# Reading a nanobody interface on a GIY-YIG nuclease family protein

The surface covered by this binder was a mostly helical patch of a GIY-YIG nuclease family protein, bordered by a strand and some loops. It mixed alanines, larger aliphatic side chains and aromatic rings with charges of both signs. The binder was a 120-residue nanobody (VHH), and each variant was built on the current lead and compared with it. All structures and outcomes here were computed from a structural model, so treat them as plausible but untested predictions.

Target sequence: MNWYLYLLECRGGSLYTGITTDVERRYAMHAAGKGARYTRLHPPERIALVVAFDSKSDALKAEYAIKRFSPAEKRRWIAEAGGAAGQPLTAQEDGHR

Starting nanobody sequence: QVQLQESGGGLVQPGGSLRLSCAASGFTSDLYTLSWVRQAPGEGREWVSSIMWRGGVTFYAKSVKGRFTIARDNVKNTLYLLMDSLKSDDTAVYYCAKVYVPGSRPLESWGQGTQVTVSS

A model of the two together, with the target as the first chain:
Amino acid sequence: MNWYLYLLECRGGSLYTGITTDVERRYAMHAAGKGARYTRLHPPERIALVVAFDSKSDALKAEYAIKRFSPAEKRRWIAEAGGAAGQPLTAQEDGHR
Amino acid sequence: QVQLQESGGGLVQPGGSLRLSCAASGFTSDLYTLSWVRQAPGEGREWVSSIMWRGGVTFYAKSVKGRFTIARDNVKNTLYLLMDSLKSDDTAVYYCAKVYVPGSRPLESWGQGTQVTVSS
């Protein structure tokens, strides 16, 4: 089915990159300290970007490419994407709250 | 302000090949994604292929994988779509568009389009 690449803005201003089939559930796990070691130490504060893919392979390829970006480059890439417009969570809506 | 202009469309026979070009300007960095999107008469828009400009990472719709190749020229800031083994259902107006990330919905930034017609 659909796979999603997501970026989380974490406490302290850092970014966490992951993939999942269910962004809302995965975010809840991170927020509860059960998602990853990094997000247990740096809890997420919002979803910055969500992007849909037709396959896990494409999502992994995109994840690999994005993880090689510096923090500044990740933020620029998010800005070029308009902070948009993943289904069903968008970074623009979250960013305005 | 981003500007995109497509060219290279035409009439080809089934099994033929064609190369589309998209001249791009107005970007302030290489941290963007460009896409080819097509629209056949009376149908909605269909995503075809995308490239993350930094690093040249490419993505293709299942309907074109293995037949189409997306490519870039960093010096000319030009996007290409190399289309091989063309079929009649590839007939459409092809647009170059800025999108957020491969597979996401395209932005309202696109060119005027170039017509590709595949008929015997």
């Amino acid at each position: 089915m659909n796979w999603y690449l997501y970026l989380l803005e974490c406490r302290g201003g850092s970014l966490y990159t992951g993939i999942t089939t269910d962004v809302e559930r995965r975010y809840a796990m991170h927020a509860a300290g059960k998602g990853a070691r990094y997000t247990r130490l740096h809890p997420p504060e919002r979803i910055a970007l969500v992007v849909a893919f037709d396959s896990k392979s494409d999502a992994l390829k995109a994840e690999y490419a994005i993880k090689r970006f510096s923090p500044a480059e990740k933020r620029r890439w998010i800005a070029e994407a308009g902070g948009a417009a993943g289904q069903p969570l968008t970074a623009q809506e979250d960013g305005h709250r | 302000q981003v500007q995109l202009q497509e060219s290279g469309g035409g009439l080809v026979q089934p099994g033929g090949s064609l190369r589309l070009s998209c001249a791009a300007s107005g970007f302030t960095s290489d941290l963007y994604t460009l896409s080819w999107v097509r629209q056949a008469p009376g149908e909605g828009r269909e995503w075809v292929s995308s490239i993350m400009w930094r690093g040249g990472v490419t993505f293709y719709a299942k309907s074109v994988k293995g037949r189409f190749t997306i490519a870039r020229d960093n010096v000319k800031n030009t996007l290409y779509l190399l289309m091989d083994s063309l079929k009649s259902d590839d007939t459409a107006v092809y647009y170059c568009a800025k999108v957020y990330v491969p597979g996401s919905r395209p932005l309202e930034s696109w060119g005027q389009g170039t017509q590709v017609t595949v008929s015997s």

Numbering runs sequentially along each chain and follows no antibody scheme.

## CDR1 and CDR2 around target F69 and E73

On this prediction, R54->K in the binder's CDR2 would make binding weaker. R54 had lain against target F69 while forming a salt bridge with target E73. Lysine kept the positive charge, but the variant could not be placed reliably on the target. Arginine ends in a flat guanidinium group that can rest on a ring and still pair with a carboxylate, so charge alone was probably not enough here.

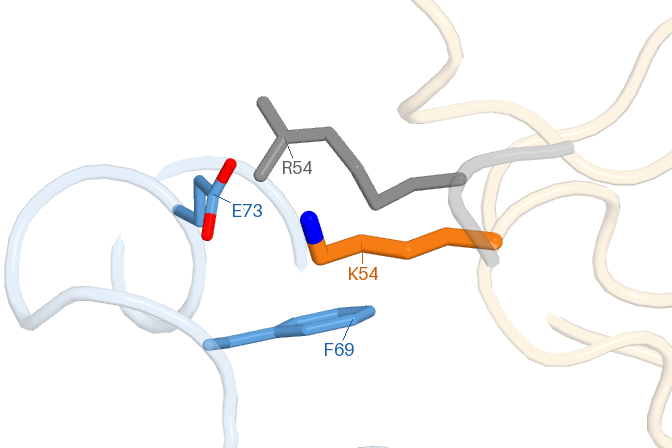
R54->K beside target F69 and E73, with the old side chain in gray, the new one in orange and target residues in blue. Dashes in these pictures mark polar contacts in a single prediction; a bond that most other predictions lack is treated as absent in the text.

The binder was altered by R54->S/G103->N, and its predicted grip on the target was greatly loosened. Serine is too short to reproduce arginine's contacts with target F69 and E73, and it carries no charge. G103 in CDR3 had made no lasting contact, although replacing a glycine can restrict a loop's shape. With no dependable structure for the pair, the blame could not be divided.

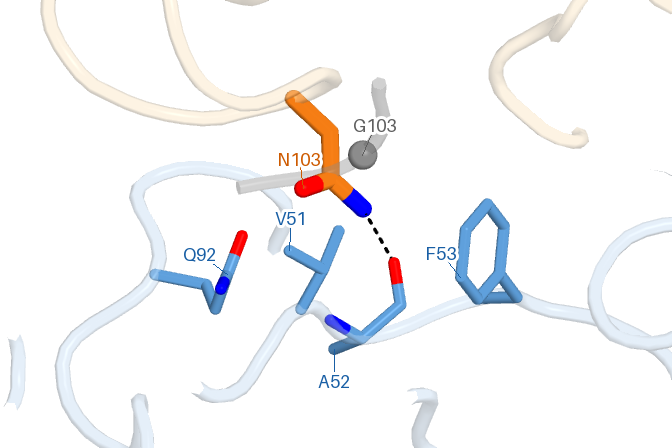
G103->N with target V51, A52, F53 and Q92.

Take L31->M in CDR1, which hurt predicted binding. L31 had nestled against target F69, E73 and R76. Charged residues can serve as packing partners because their side chains begin with a run of nonpolar carbons. Methionine is also hydrophobic, but it is unbranched and more flexible, and it may have filled that spot less snugly. Its own contacts remained uncertain.

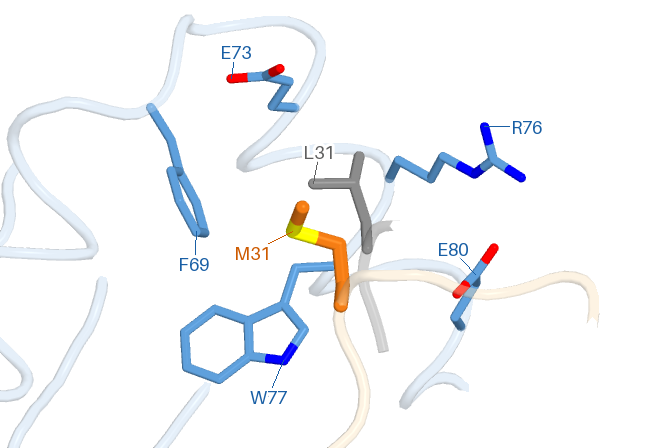
L31->M among target F69, E73, R76, W77 and E80.

With L31->Y/V101->S, binding was expected to fall far below that of the current lead. A large phenol ring replaced the leucine beside target F69, E73 and R76, and a small polar side chain replaced the CDR3 valine that had touched target V51 and W77. Crowding at binder position 31 was a possible cause, but no trustworthy arrangement emerged and the two effects could not be separated.

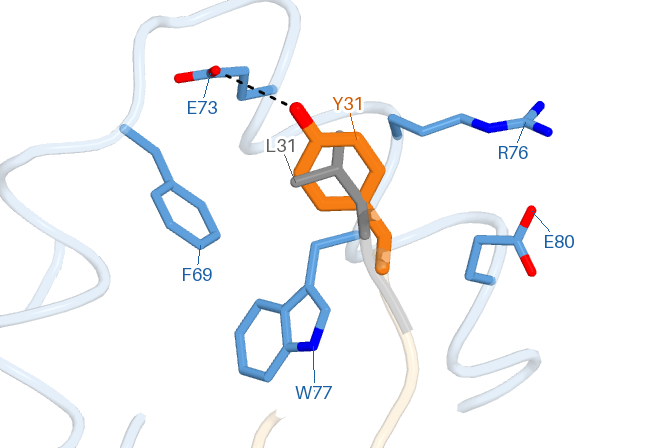
L31->Y with target F69, E73, R76, W77 and E80.

## The hydrophobic middle and its rim

The prediction for M52->V/F59->M was much weaker binding. In CDR2, M52 had reached target A65, I66 and W77, while F59 had rested on target F53, D58 and A62. Valine shortened the first side chain, and methionine removed the flat ring of the second. The new contacts were unresolved, but the result suggested that reach or shape mattered here in addition to hydrophobicity.

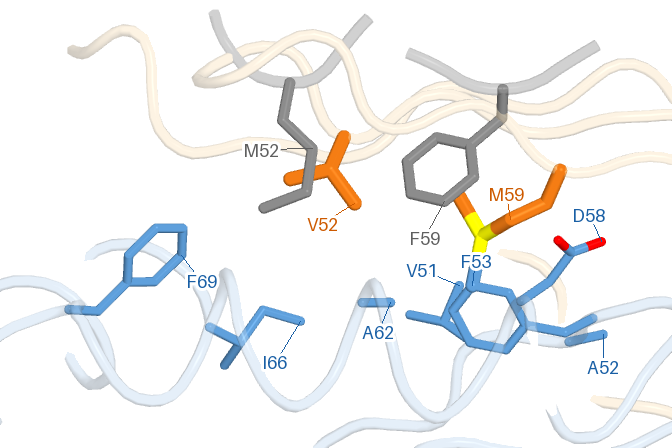
M52->V/F59->M facing target residues including F53, D58, A62 and I66.

Introducing L31->G/P102->L loosened the modelled grip a great deal. Glycine left no side chain to meet target F69, E73 and R76. Binder P102 had only grazed target V51, but proline also limits backbone motion, which leucine does far less. Lost packing, a floppier CDR3 or both could have been responsible, and the model settled on no clear binding position.

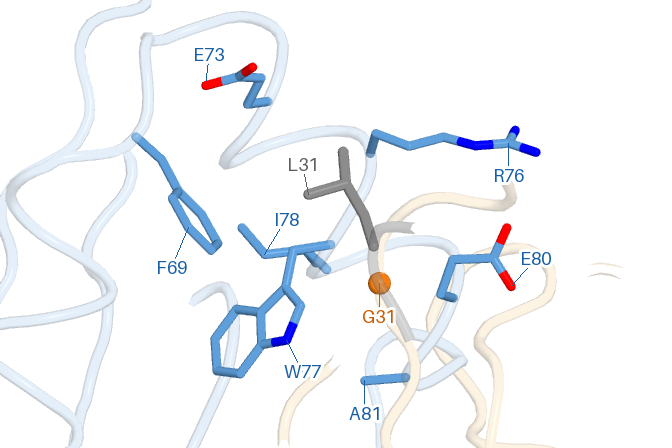
L31->G, with the variant laid onto the earlier design's pose, near target F69, E73, R76 and W77.

Consider S29->W/M52->W, which was predicted to hurt binding. S29 in CDR1 had just brushed target R76, whereas binder M52 already fitted against target A65, I66 and W77. Tryptophan offers plenty of surface to bury, but its rigid rings need room and cannot bend into a gap as methionine can. A poor fit at either site was plausible, though there was no reliable complex to confirm it.

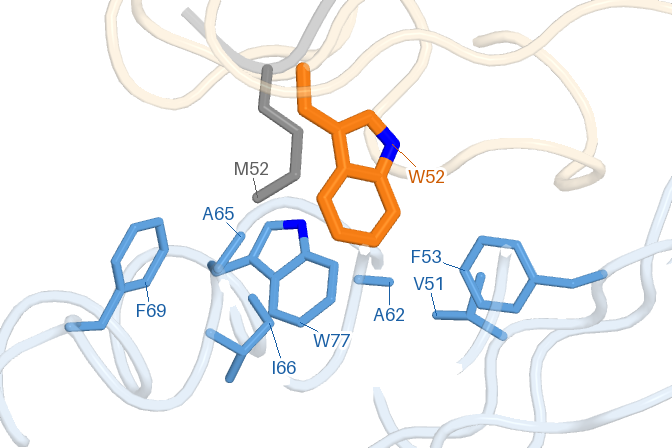
M52->W with target residues including A62, A65, I66 and W77.

For F59->V/Y100->W, binding was expected to drop sharply relative to the current lead. Valine was unlikely to span the surface that binder F59 had covered across target F53, D58 and A62. In CDR3, tryptophan enlarged a ring that had leaned on target A81. The variant's placement was uncertain, and the combined result did not show how either mutation would behave alone.

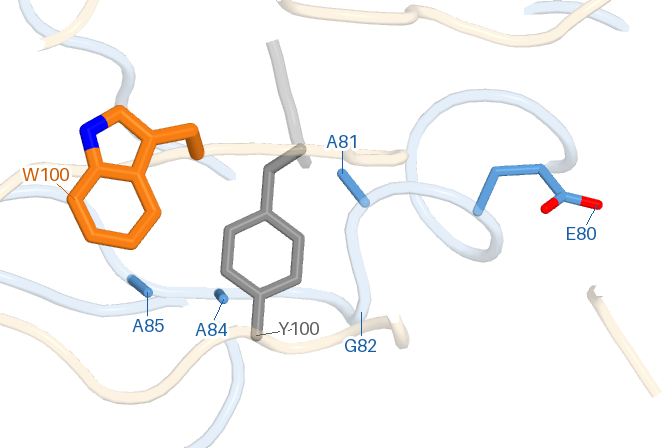
Y100->W, with the variant laid onto the earlier design's pose, beside target E80, A81 and A84.

On this prediction, T58->N/G103->E would make binding much weaker. Binder T58 had formed a backbone hydrogen bond with target K61, which asparagine could in principle retain, and G103 had no regular partner. The old contacts therefore did not explain the loss, and new ones could not be assigned. Altered loop geometry or the added negative charge may have contributed. The starting sequence remained the current lead.

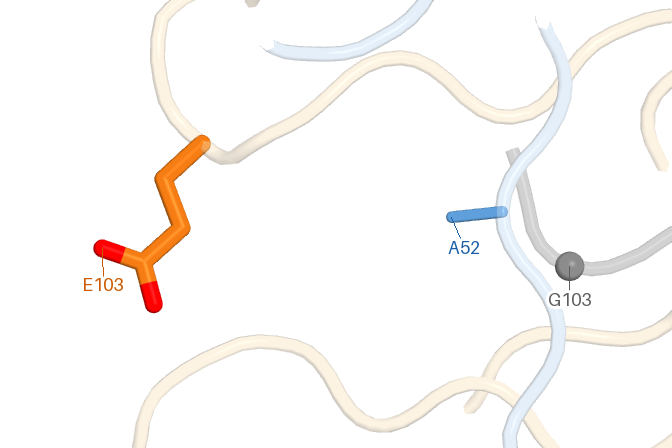
G103->E, with the variant laid onto the earlier design's pose, near target A52.

## CDR3 and the surface around target V51 and A81

The binder was altered by V101->S/P106->I, and its predicted grip tightened. Binder V101 had touched target V51 and W77, and serine kept only the V51 contact. P106 had made no consistent contact, but isoleucine lay against R97 at the end of the target chain, and the binder shifted position. The added packing or the release of a proline constraint may have helped, though neither mutation was isolated. Both were carried forward.

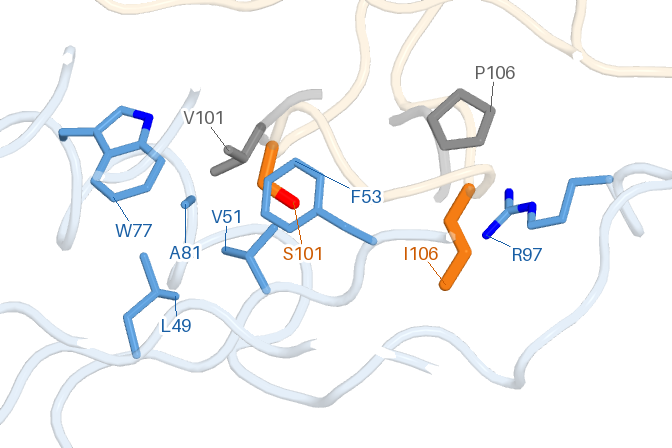
V101->S/P106->I with target residues including V51, W77 and R97.

Now take G55->A/S101->V, which left predicted binding about the same. Alanine gave binder position 55 a contact with target A65 that glycine had lacked, while valine at 101 touched target V51 just as serine had. Elsewhere, binder T28 lost its hydrogen bond to target R76, and binder R54 came away from target F69. Gains and losses may have cancelled, and the current lead was kept.

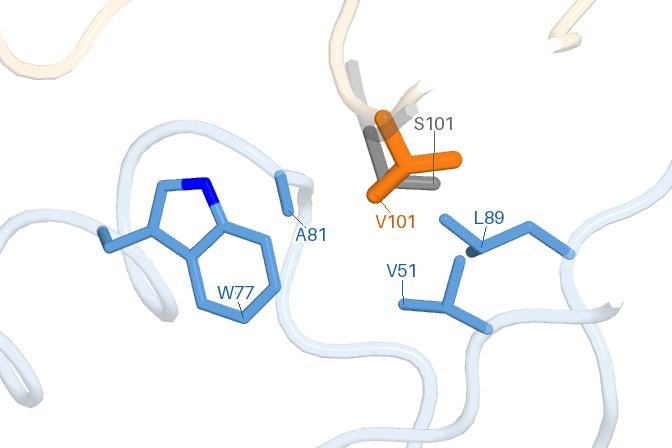
S101->V near target V51, W77, A81 and L89.

With Y100->W/S101->V, binding was expected to rise far above that of the current lead. Binder Y100 had rested on target A81 and A84. W100 lay against target E80 and A81 and made a backbone hydrogen bond with target W77, while V101 kept the contact with target V51 and added A81. The binder moved, and its T28 lost the hydrogen bond to target R76.

Alanine's small side chain lets a broad ring or a branched hydrophobe come close to a helix, so better coverage around target A81 was a reasonable explanation. The credit belonged to the pair, and both were carried forward. Y100->W had also been part of a much poorer variant with F59->V, which showed the risk of judging a mutation from one combination.

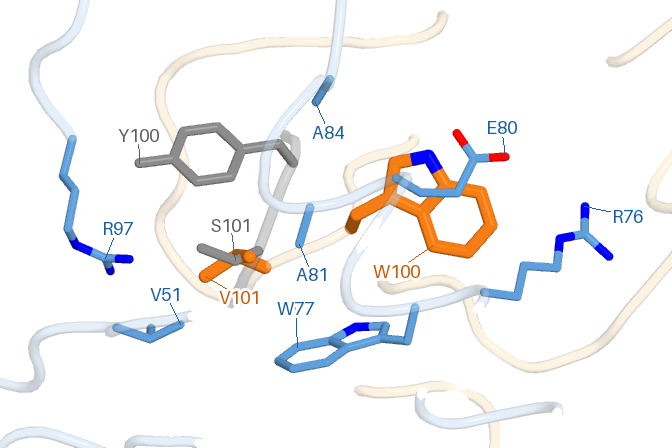
Y100->W/S101->V with target residues including V51, W77, E80 and A81.

The prediction for P102->T was much weaker binding. Proline had only skimmed target F53, and threonine held no stable contact. The larger changes were next door: as the binder shifted, W100 lost its backbone hydrogen bond with target W77 and its packing against E80, and V101 left target V51. The proline probably braced CDR3 so that its neighbours faced the target, which would also fit the earlier variant containing P102->L.

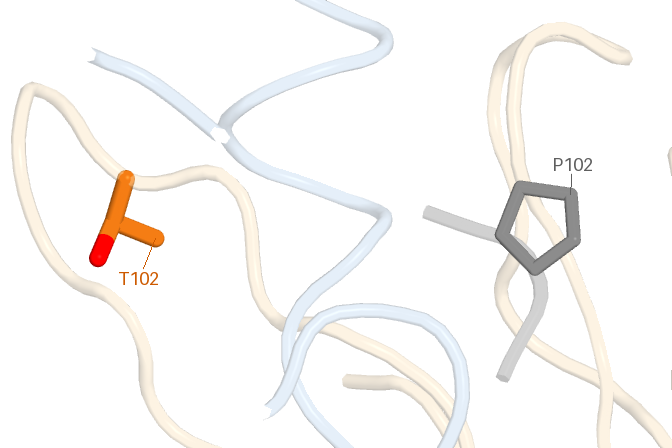
P102->T, with the old binder laid onto the new pose and no target residue close enough to be drawn.

## CDR1 and CDR2 along the target helices

Changing the binder by L31->V greatly loosened its computed grip. Valine touched target F69 and E73, just as leucine had in the current lead, so the contact partners alone did not explain the loss. The binder did shift, however. Valine is shorter and branches closer to the backbone, and reaching the same surface may have forced a poorer overall fit. Together with the methionine result, this pointed to a preference for leucine's particular shape.

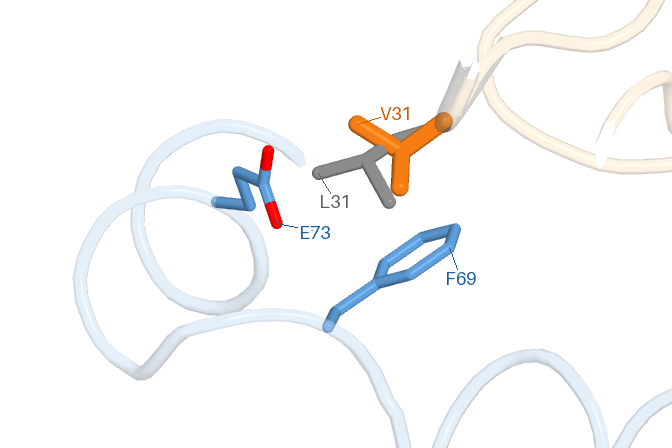
L31->V, with the old binder laid onto the new pose, beside target F69 and E73.

Consider T28->Y, which hurt predicted binding badly. In the current lead, binder T28 made only glancing contact with target R76. Tyrosine found no steady partner, and the binder changed position. So small a lost contact hardly accounted for the outcome. The bulky ring may instead have disturbed the shape of CDR1 or its approach to the target.

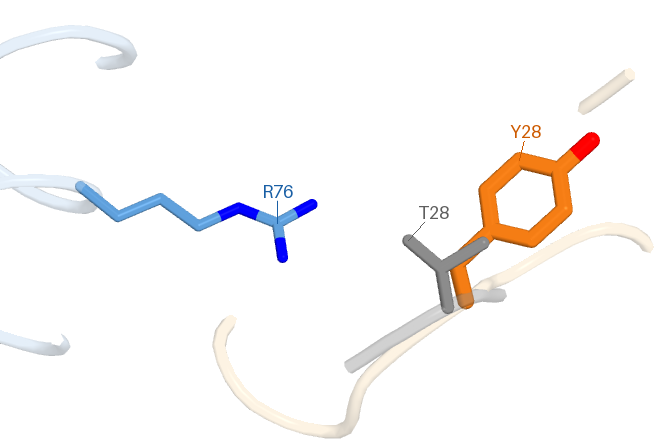
T28->Y near target R76.

With G55->A alone, binding was expected to increase relative to the current lead. Glycine had offered no stable contact, whereas alanine settled against target Y64 and A65. The binder shifted, its M52 gained target A62, and its R54 formed a hydrogen bond to the backbone of target R68. The methyl group probably filled a small gap beside the helix, and it was carried forward. Its benefit seemed to depend on context, since it had brought no net gain when paired with S101->V on an earlier lead.

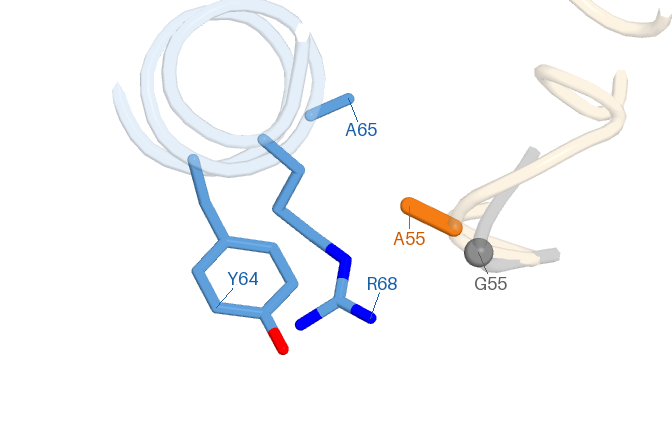
G55->A beside target Y64, A65 and R68.

## The interface as a whole

That variant was the best overall. It differed from the start by G55->A/Y100->W/P106->I, with position 101 back to valine. Its predicted binding was far better than that of the starting nanobody, and its interface was modelled with confidence.

Final nanobody sequence: QVQLQESGGGLVQPGGSLRLSCAASGFTSDLYTLSWVRQAPGEGREWVSSIMWRAGVTFYAKSVKGRFTIARDNVKNTLYLLMDSLKSDDTAVYYCAKVWVPGSRILESWGQGTQVTVSS

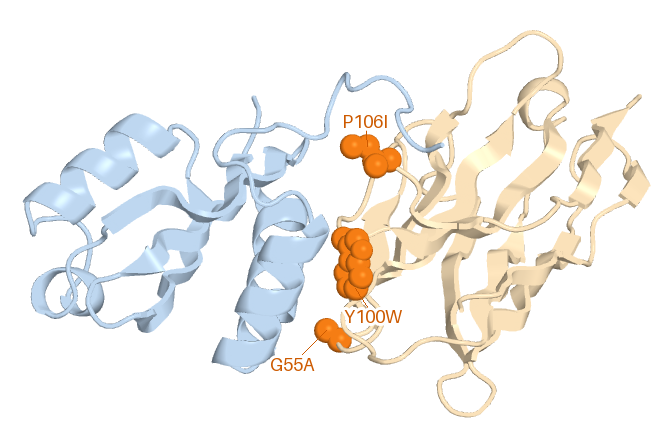
The whole final complex, with the target in pale blue, the binder in pale orange and side chains that differ from the start as orange spheres.

Around target F69 and E73, the predictions favored leucine at binder position 31 and arginine at 54, which combined shaped packing with a salt bridge. Across the middle, the favored design retained a flexible M52 against target A62, A65 and I66, and an aromatic F59 against target F53, D58, K61 and A62, although both were only ever mutated in pairs. A small alanine at 55 suited target Y64 and A65, while binder V57 and T58 held target K61.

In CDR3, the predictions favored a broad tryptophan at 100 together with valine at 101, covering target V51, W77, E80 and A81, followed by proline at 102. The role of binder I106 was less clear, because its contact with target R97 did not persist in the final complex. Framework R45 formed a salt bridge with target D94, framework W110 touched target H96, and binder D30 sat near the like charge of target E73, but none of these positions was varied.

The changes to avoid, on these predictions, were the seemingly conservative swaps at binder positions 31 and 54, a bulky ring at 28, and loss of the proline at 102. Shrinking F59, resizing M52 and replacing G103 also looked risky, on the weaker evidence of paired mutations. Overall, the model favored closely fitted hydrophobic side chains and a well-placed arginine, supported by loop residues that mattered even when they scarcely touched the target.